Swapping antibody residues against an L-PSP family endoribonuclease

The target is an endoribonuclease L-PSP family protein from Acetobacteraceae.

Target sequence: MISPFIQSHTPDNNPHGGHYSHCCTAGGFVFISGQLPITKEGIKLVNVSFEEQVKQVLENINECLISANTTRNMLAQIRVYITDVDNWPIFDKIYADWIGGHKPARAVLNVPQLHYGVAIEAEAVALVAS

Starting Fv, numbered sequentially along each chain: VH: DVQLQESGPSLVKPSQTLSLTCSVTGDSVSSKGWSWIRKFPGNRLEYMGYVHHTGETRYNPSLKSRISITRDTSKNQYYLDLNSVTTEDTATYYCANRTLDYWGQGTLVTVSA VL: DIVLTQSPATLSVTPGNSVSLSCRASQSIGNNVHWYQQKSHESPRLLIKYADRLESGIPSRFSGSGSGTDFTLSINSVETEDFGMYFCQQQFSLPLTFGGGTKLEIK

Computed backbone of the complex, before any changes:
Amino acid sequence: MISPFIQSHTPDNNPHGGHYSHCCTAGGFVFISGQLPITKEGIKLVNVSFEEQVKQVLENINECLISANTTRNMLAQIRVYITDVDNWPIFDKIYADWIGGHKPARAVLNVPQLHYGVAIEAEAVALVAS
Amino acid sequence: DVQLQESGPSLVKPSQTLSLTCSVTGDSVSSKGWSWIRKFPGNRLEYMGYVHHTGETRYNPSLKSRISITRDTSKNQYYLDLNSVTTEDTATYYCANRTLDYWGQGTLVTVSA
Amino acid sequence: DIVLTQSPATLSVTPGNSVSLSCRASQSIGNNVHWYQQKSHESPRLLIKYADRLESGIPSRFSGSGSGTDFTLSINSVETEDFGMYFCQQQFSLPLTFGGGTKLEIK
């Protein structure tokens, strides 16, 4: 049965406030807000390598999946925003290792800037687990 | 700091229901998700199930017809009920948080006639 | 279910030497493996998340590596306090599963 309500979730490792939920479940889907490379301690990873920023963003997506009672293999779509298109192959390699044998829909887009001057942000959609 | 403490009987007869309580301090049972795990003789660990912060539950399919996890927000506790136990259910039972980084101390439950 | 196979089952080591513990997954799970230590009469303790992220408060002699199906926990210069059981655990798909464990014991 698909709930007519929107259920908000907050990952244990990212309790930040704002005018949005970290992720929501609605209609059998989990919608994950754009994740920035921010650690559970609130540290914005602006002065670290692109690789470290990618790993933190993907980890934050995984923590959102957990908070919404689902898993990485239930991802349906991921949209990734990077500020330097030359980093596309670096992202792709780290992502391939992270996603394993699962193949969700994906877009990787170049954008002029991201909040706090970070190099990467990502949002995602998953299915609820049964 | 979050602390978890298991309580309940140490001996249960076959065919009965094993019932355990986890008391949570340092956080609200309704604001987070909570798990039950067990460790069999011979050191095999089994993830049993989880209650989500919304109250929805998820169970290991191997236990689905026998397991129930519930909570009582007024007592800040959550519970494990395992029906129709056999000697194969003898194990140390642990409560833990959703991410499995905080564990209770464990309670040995022996199932025997 | 995803099966995690740990090897060796038992590893005897003299303190001061380094060791590596293996965890092999039955299918690719990306980096979604965690490592736990459990000493006698204690609860499991999280050492490493996501294959290689060392948890706060865990000594730097512990490290993790691997992705896909093959994962390794390494302990550089084993200390007497490190003896006990080590488990890997996957969170890639449900049900969550643990490896069978490796016992690290004094030689």

All structures and binding effects here are computational predictions, with no experimental measurement behind them.

Round 1 swaps VL Ser28 to Arg. The serine, in CDR-L1, rests against target Gly100. The calculation sees no real change, so the starting design stays as the current lead. Arginine rests on the same glycine and finds no salt bridge, which suggests its charge has little to do here.

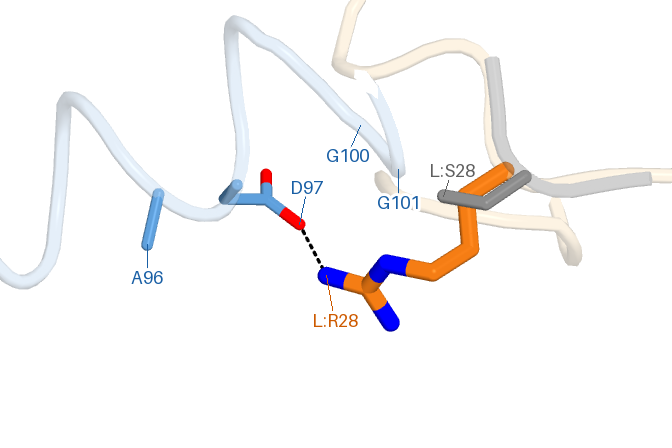
VL Ser28 to Arg near target Asp97, Gly100 and Gly101, with the old side chain gray, the new one orange and target residues blue. In every panel, a dashed line is a polar contact in that particular model; the text counts only contacts that most of the models share.

Round 2 tries VL Asn31 to Arg, replacing a CDR-L1 residue that hydrogen bonds to target Arg72. The predicted effect is strongly negative. The variant cannot be placed reliably on the target, but a plausible cause is that a compact hydrogen-bond partner becomes a long cation beside another cation.

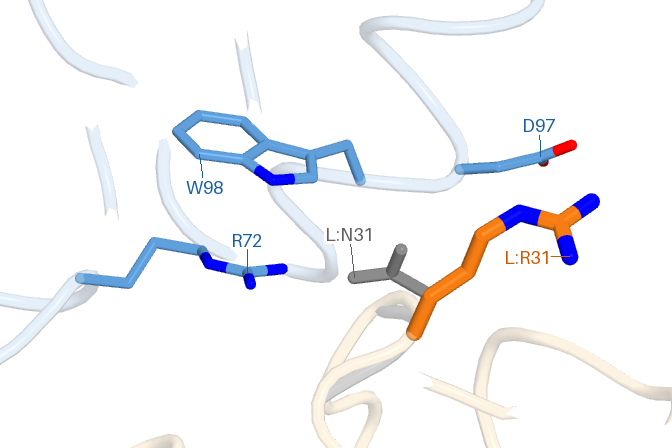
VL Asn31 to Arg, laid onto the earlier pose, near target Arg72, Asp97 and Trp98.

Round 3 makes two CDR-H2 swaps, VH His53 to Tyr and VH Arg58 to Val. The histidine hydrogen bonds to target His9, while the arginine lies against target Asn69 and hydrogen bonds to its backbone. The pair is predicted to be severely damaging. With no dependable pose to inspect, neither swap can be singled out.

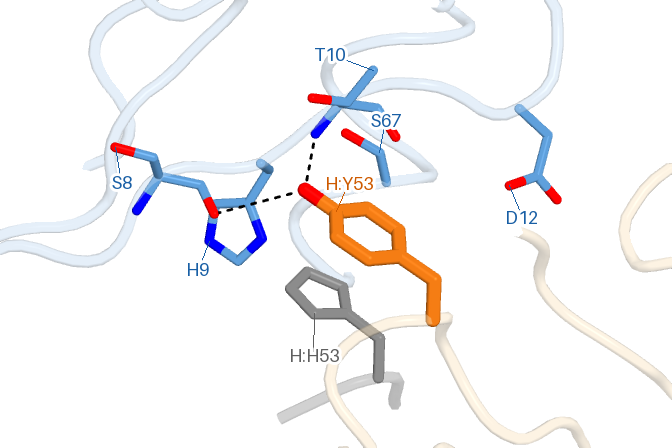
VH His53 to Tyr near target Ser8, His9, Asp12 and Ser67.

Round 4 changes VL Ser93 to Ala in CDR-L3, where the serine only grazes target Thr71 and Asn73. The modelled interface improves, and this becomes the current lead. Alanine packs against Asn73. Elsewhere, VL Asn32 gains a hydrogen bond to target Asn62, and VL Arg53 stops packing on target Glu59. The hydroxyl was apparently contributing little, and a plain methyl may fit more snugly without needing a polar partner.

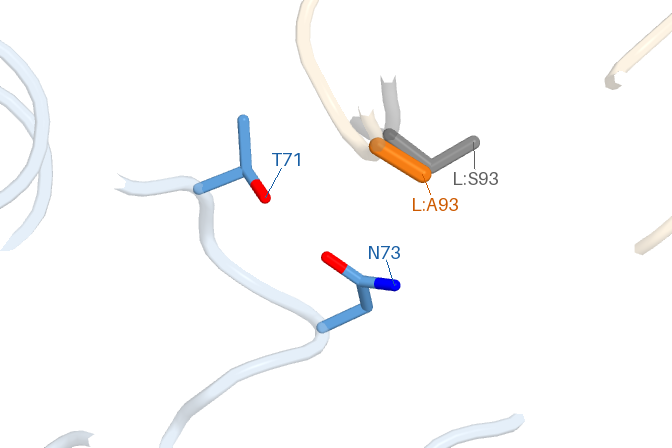
VL Ser93 to Ala beside target Thr71 and Asn73.

Round 5 combines VH Glu56 to Lys with VL Asn32 to Asp. The glutamate, in CDR-H2, hardly reaches target Asn69; the asparagine, in CDR-L1, hydrogen bonds to target Asn62 and leans on Arg72. The calculation favors the pair, and both are carried forward.

Lysine hydrogen bonds to target Gln7. Aspartate gives up the Asn62 bond but keeps the packing on Arg72 and adds a salt bridge to it. VH Thr99 also settles against target Ile66, and VL Arg53 packs on target Glu59 again. Pairing Arg72 with an acid is an appealing explanation, though this round cannot divide the credit.

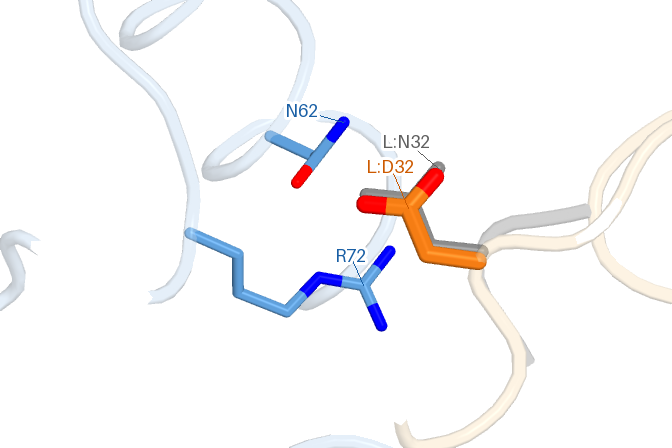
VL Asn32 to Asp with target Asn62 and Arg72.

Round 6 takes VH His53 to Tyr on its own, again replacing the partner of target His9. This time the modelled interface deteriorates, and the swap is dropped. Tyrosine still hydrogen bonds to His9 and also packs against it. Across the interface, VL Phe92 gains contact with target Ile99, but VL Ser28 loses a hydrogen bond to the backbone of target Gly101. The larger ring may shift the whole Fv, trading a local gain for a distant loss.

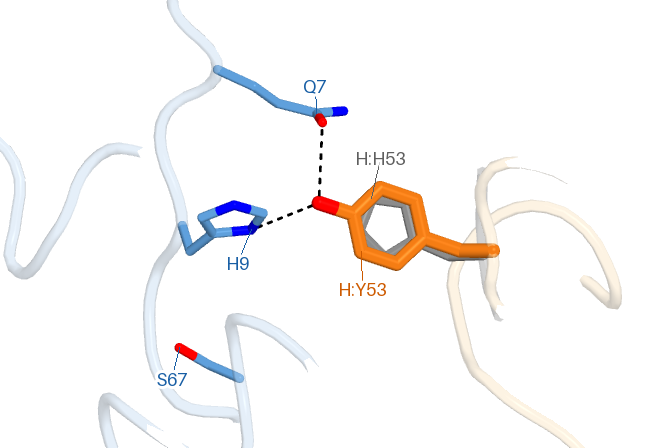
VH His53 to Tyr near target Gln7, His9 and Ser67, with the old binder laid onto the new pose.

Round 7 swaps VH Lys56 to Thr, removing the side chain that hydrogen bonds to target Gln7. This is predicted to be tolerated, with no gain, so lysine stays. Threonine merely brushes target Asn69, implying that the Gln7 bond is worth little. That points toward VL Asp32 as the useful half of round 5, although removing the glutamate could also have helped.

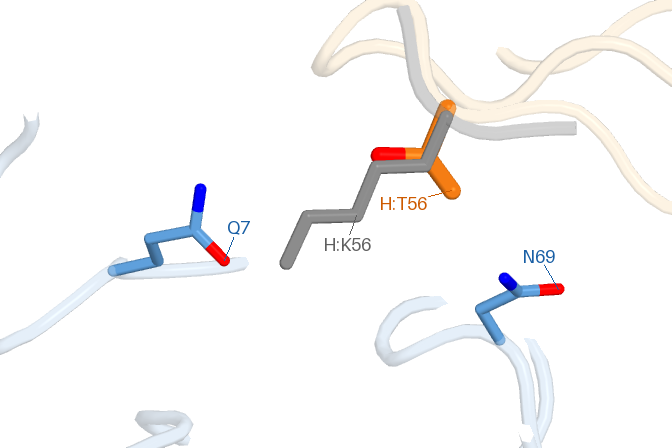
VH Lys56 to Thr near target Gln7 and Asn69.

Round 8 tries VH Arg58 to Asn. In the current lead, this arginine lies against target Ala129 and Ser130 at the C-terminus and hydrogen bonds to the Ala129 backbone. The swap is predicted to be advantageous and is kept.

Asparagine only skims target Asn69, Ala129 and Ser130, and VL Arg53 loses its packing on target Glu59, so the contacts do not explain the gain. Perhaps a shorter polar residue is easier to accommodate at this edge. It also seems that losing the arginine is not enough to account for round 3.

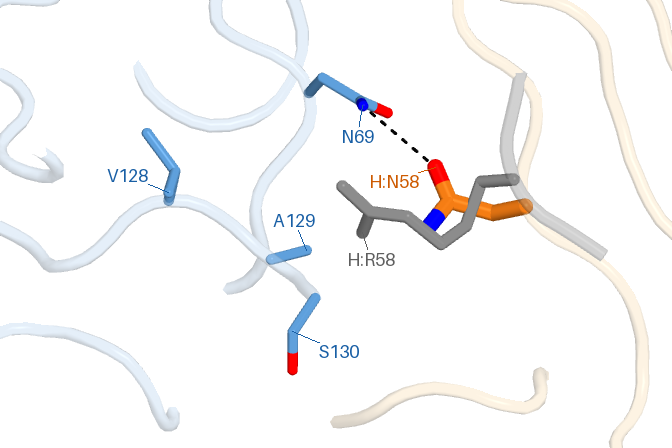
VH Arg58 to Asn near target Asn69, Ala129 and Ser130.

Round 9 pairs VL Gly30 to Val with VL Phe92 to Trp. The glycine sits lightly against the target stretch from Asp97 to Gly100. The phenylalanine packs on target Arg72 and Asn73, and shares a backbone hydrogen bond with Asn73. The calculation heavily disfavors the combination and yields no trustworthy pose. Both swaps add bulk close to the target, so crowding is plausible, but either could be responsible.

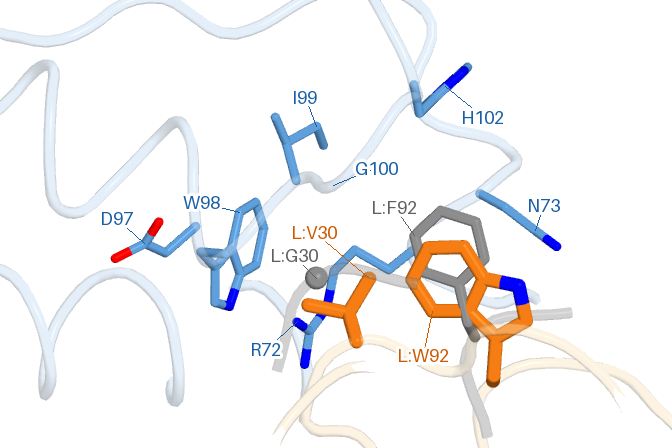
VL Gly30 to Val and VL Phe92 to Trp near target Arg72, Asn73 and the stretch from Asp97 to Gly100.

Round 10 returns to VH His53 to Tyr, now alongside VH Asn58. In this background the histidine makes only glancing contact with target His9 and Ser67. The predicted effect is neutral, and the current lead keeps its histidine. Tyrosine hydrogen bonds to His9 and to the backbone of target Ser8, with no net benefit. Comparison with round 6 suggests that the cost of a swap depends on the residues around it.

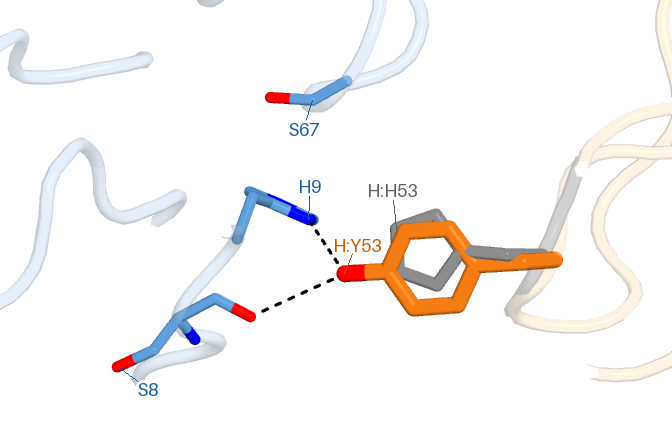
VH His53 to Tyr beside target Ser8, His9 and Ser67.

Round 11 changes VL Arg53 to Thr in CDR-L2, where the arginine forms a salt bridge with target Glu59. The calculation rates the two about equally, and arginine is retained. Threonine makes no lasting contact with the target, so the bridge appears dispensable. Charge pairs exposed to water often contribute little, which may be the case here.

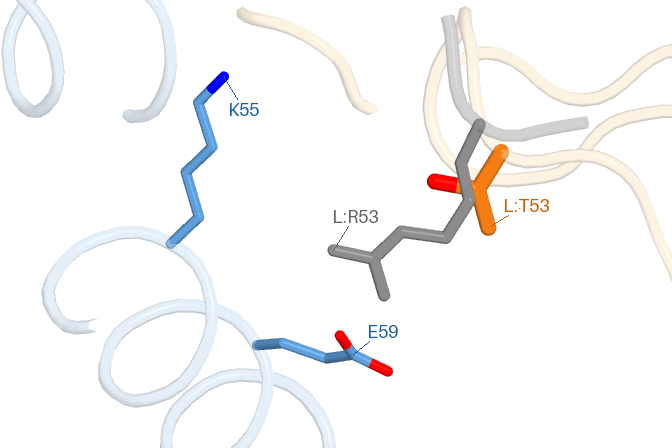
VL Arg53 to Thr near target Lys55 and Glu59.

Round 12 makes the swaps VL Asp32 to Tyr and VL Phe92 to Leu. Both old residues pack on target Arg72; the aspartate adds its salt bridge, and the phenylalanine also holds target Asn73. The modelled interface deteriorates sharply, and no reliable pose emerges. Removing the acid and the phenyl ring together probably disrupts the setting around Arg72, though their separate costs are unknown.

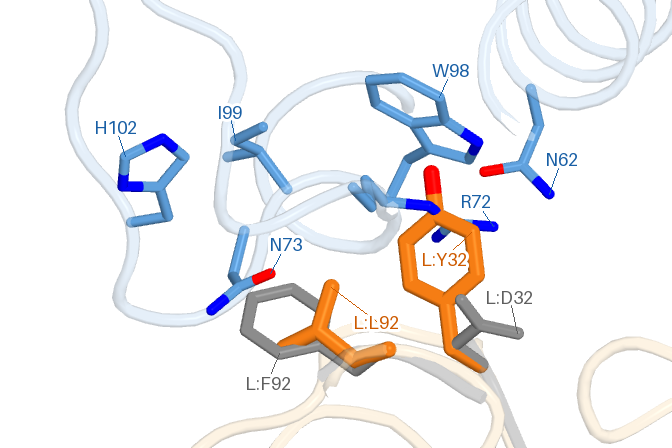
VL Asp32 to Tyr and VL Phe92 to Leu, laid onto the earlier pose, around target Asn62, Arg72 and Asn73.

Round 13 swaps VL Gln91 to Tyr, at a CDR-L3 position that scarcely contacts target Thr71. The result is a large negative predicted effect. Tyrosine does pack on target Ile66 and Thr71, but VL Asn31 loses its backbone hydrogen bond with target Asp97, and framework residue VL Ser67 comes away from Asp97 too. The ring may act as a wedge, lifting VL off that part of the target.

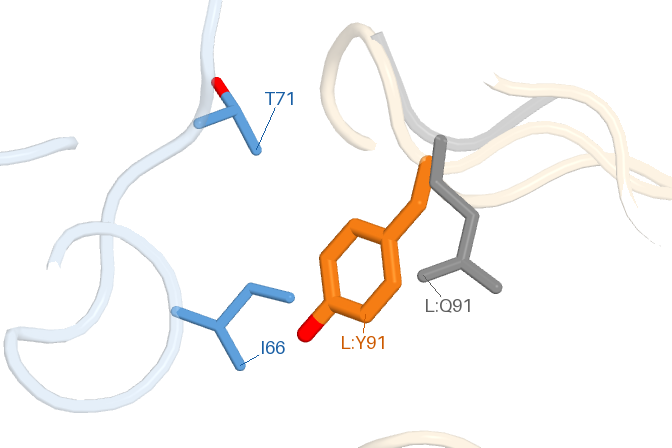
VL Gln91 to Tyr beside target Ile66 and Thr71.

Round 14 tries VL Leu94 to Tyr, replacing a CDR-L3 side chain that sits on target Thr71. The swap is disfavored by the calculation, though less severely than the previous one. Tyrosine spreads across target Thr70, Thr71 and Ala129, while VL Asn31 and VL Ser67 lose the same contacts with target Asp97. Here too, extra bulk in CDR-L3 seems to unseat VL elsewhere.

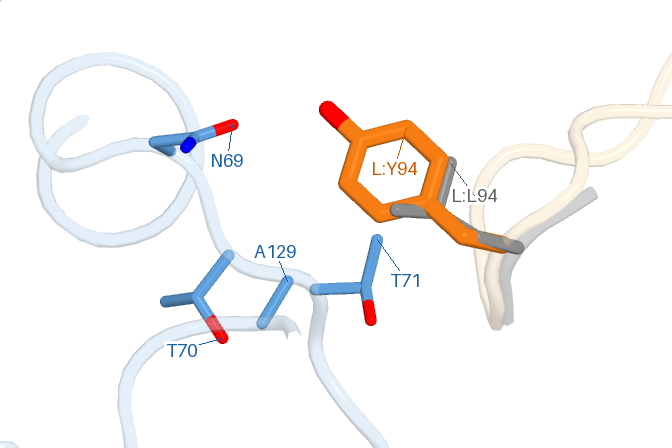
VL Leu94 to Tyr near target Thr70, Thr71 and Ala129.

Round 15 combines VL Ile29 to His with VL Leu94 to Asp. The isoleucine, in CDR-L1, just reaches target Gly100, and the leucine packs on target Thr71. Together the swaps are predicted to be damaging, and neither is kept.

Histidine only grazes target Arg72, and aspartate has little contact with target Thr71 or Ala129. VL Tyr50 gains packing on target Asn62, but VL Ser28 loses its hydrogen bond to target Gly101, and VL Ser67 leaves target Asp97. Weaker packing on Thr71 or a reshaped CDR-L1 could each be the cause.

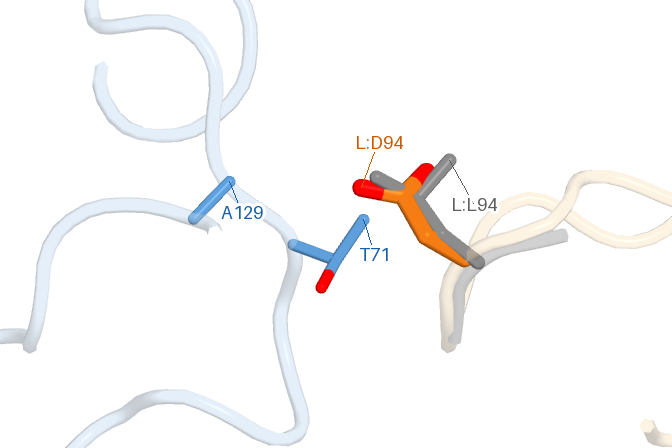
VL Leu94 to Asp near target Thr71 and Ala129.

The best design overall is the one from round 8, carrying VH Glu56 to Lys, VH Arg58 to Asn, VL Asn32 to Asp and VL Ser93 to Ala. It is predicted to be far better than the start, with a confidently modelled interface.

Final sequence: VH: DVQLQESGPSLVKPSQTLSLTCSVTGDSVSSKGWSWIRKFPGNRLEYMGYVHHTGKTNYNPSLKSRISITRDTSKNQYYLDLNSVTTEDTATYYCANRTLDYWGQGTLVTVSA VL: DIVLTQSPATLSVTPGNSVSLSCRASQSIGNDVHWYQQKSHESPRLLIKYADRLESGIPSRFSGSGSGTDFTLSINSVETEDFGMYFCQQQFALPLTFGGGTKLEIK

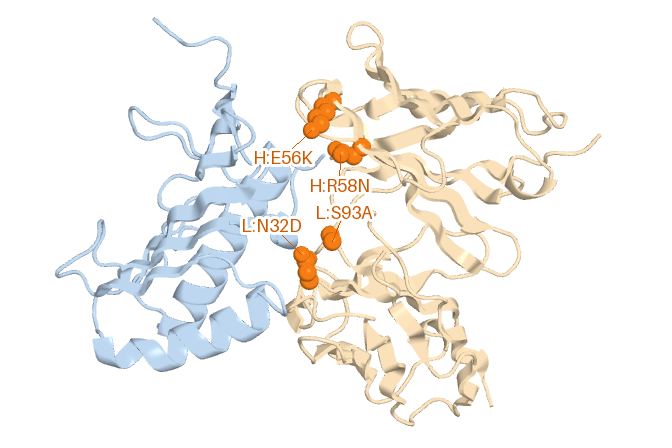
The whole final complex, with the target pale blue, the binder pale orange and side chains that differ from the start as orange spheres.

The predictions favor a close fit around target Arg72 and Asn73: a compact hydrogen-bonding residue at VL Asn31, an acid at VL Asp32, a phenyl ring at VL Phe92 and a small nonpolar side chain at VL Ala93. The evidence for positions 32 and 92 comes from paired swaps, so it is less firm. Target Thr71 seems to suit the medium-sized aliphatic VL Leu94, and a short polar residue is preferred at VH Asn58.

Other contacts persist without having been varied: VH Tyr50 and His52 on target Asn69, VH Arg98 and Thr99 on target Ile66, VH Lys32 on target Asp12, and VL Tyr50 on target Glu59 and Asn62. There is some freedom at VH Lys56, VL Ser28 and VL Arg53, while tyrosine at VH His53 is neutral at best.

The calculations argue against arginine at VL Asn31, tyrosine at VL Gln91 or Leu94, and enlarging VL Gly30 and Phe92 together. Above all, they favor keeping VL seated against target Asp97 and Gly101, since new contacts made at that cost repeatedly come with weaker predicted binding.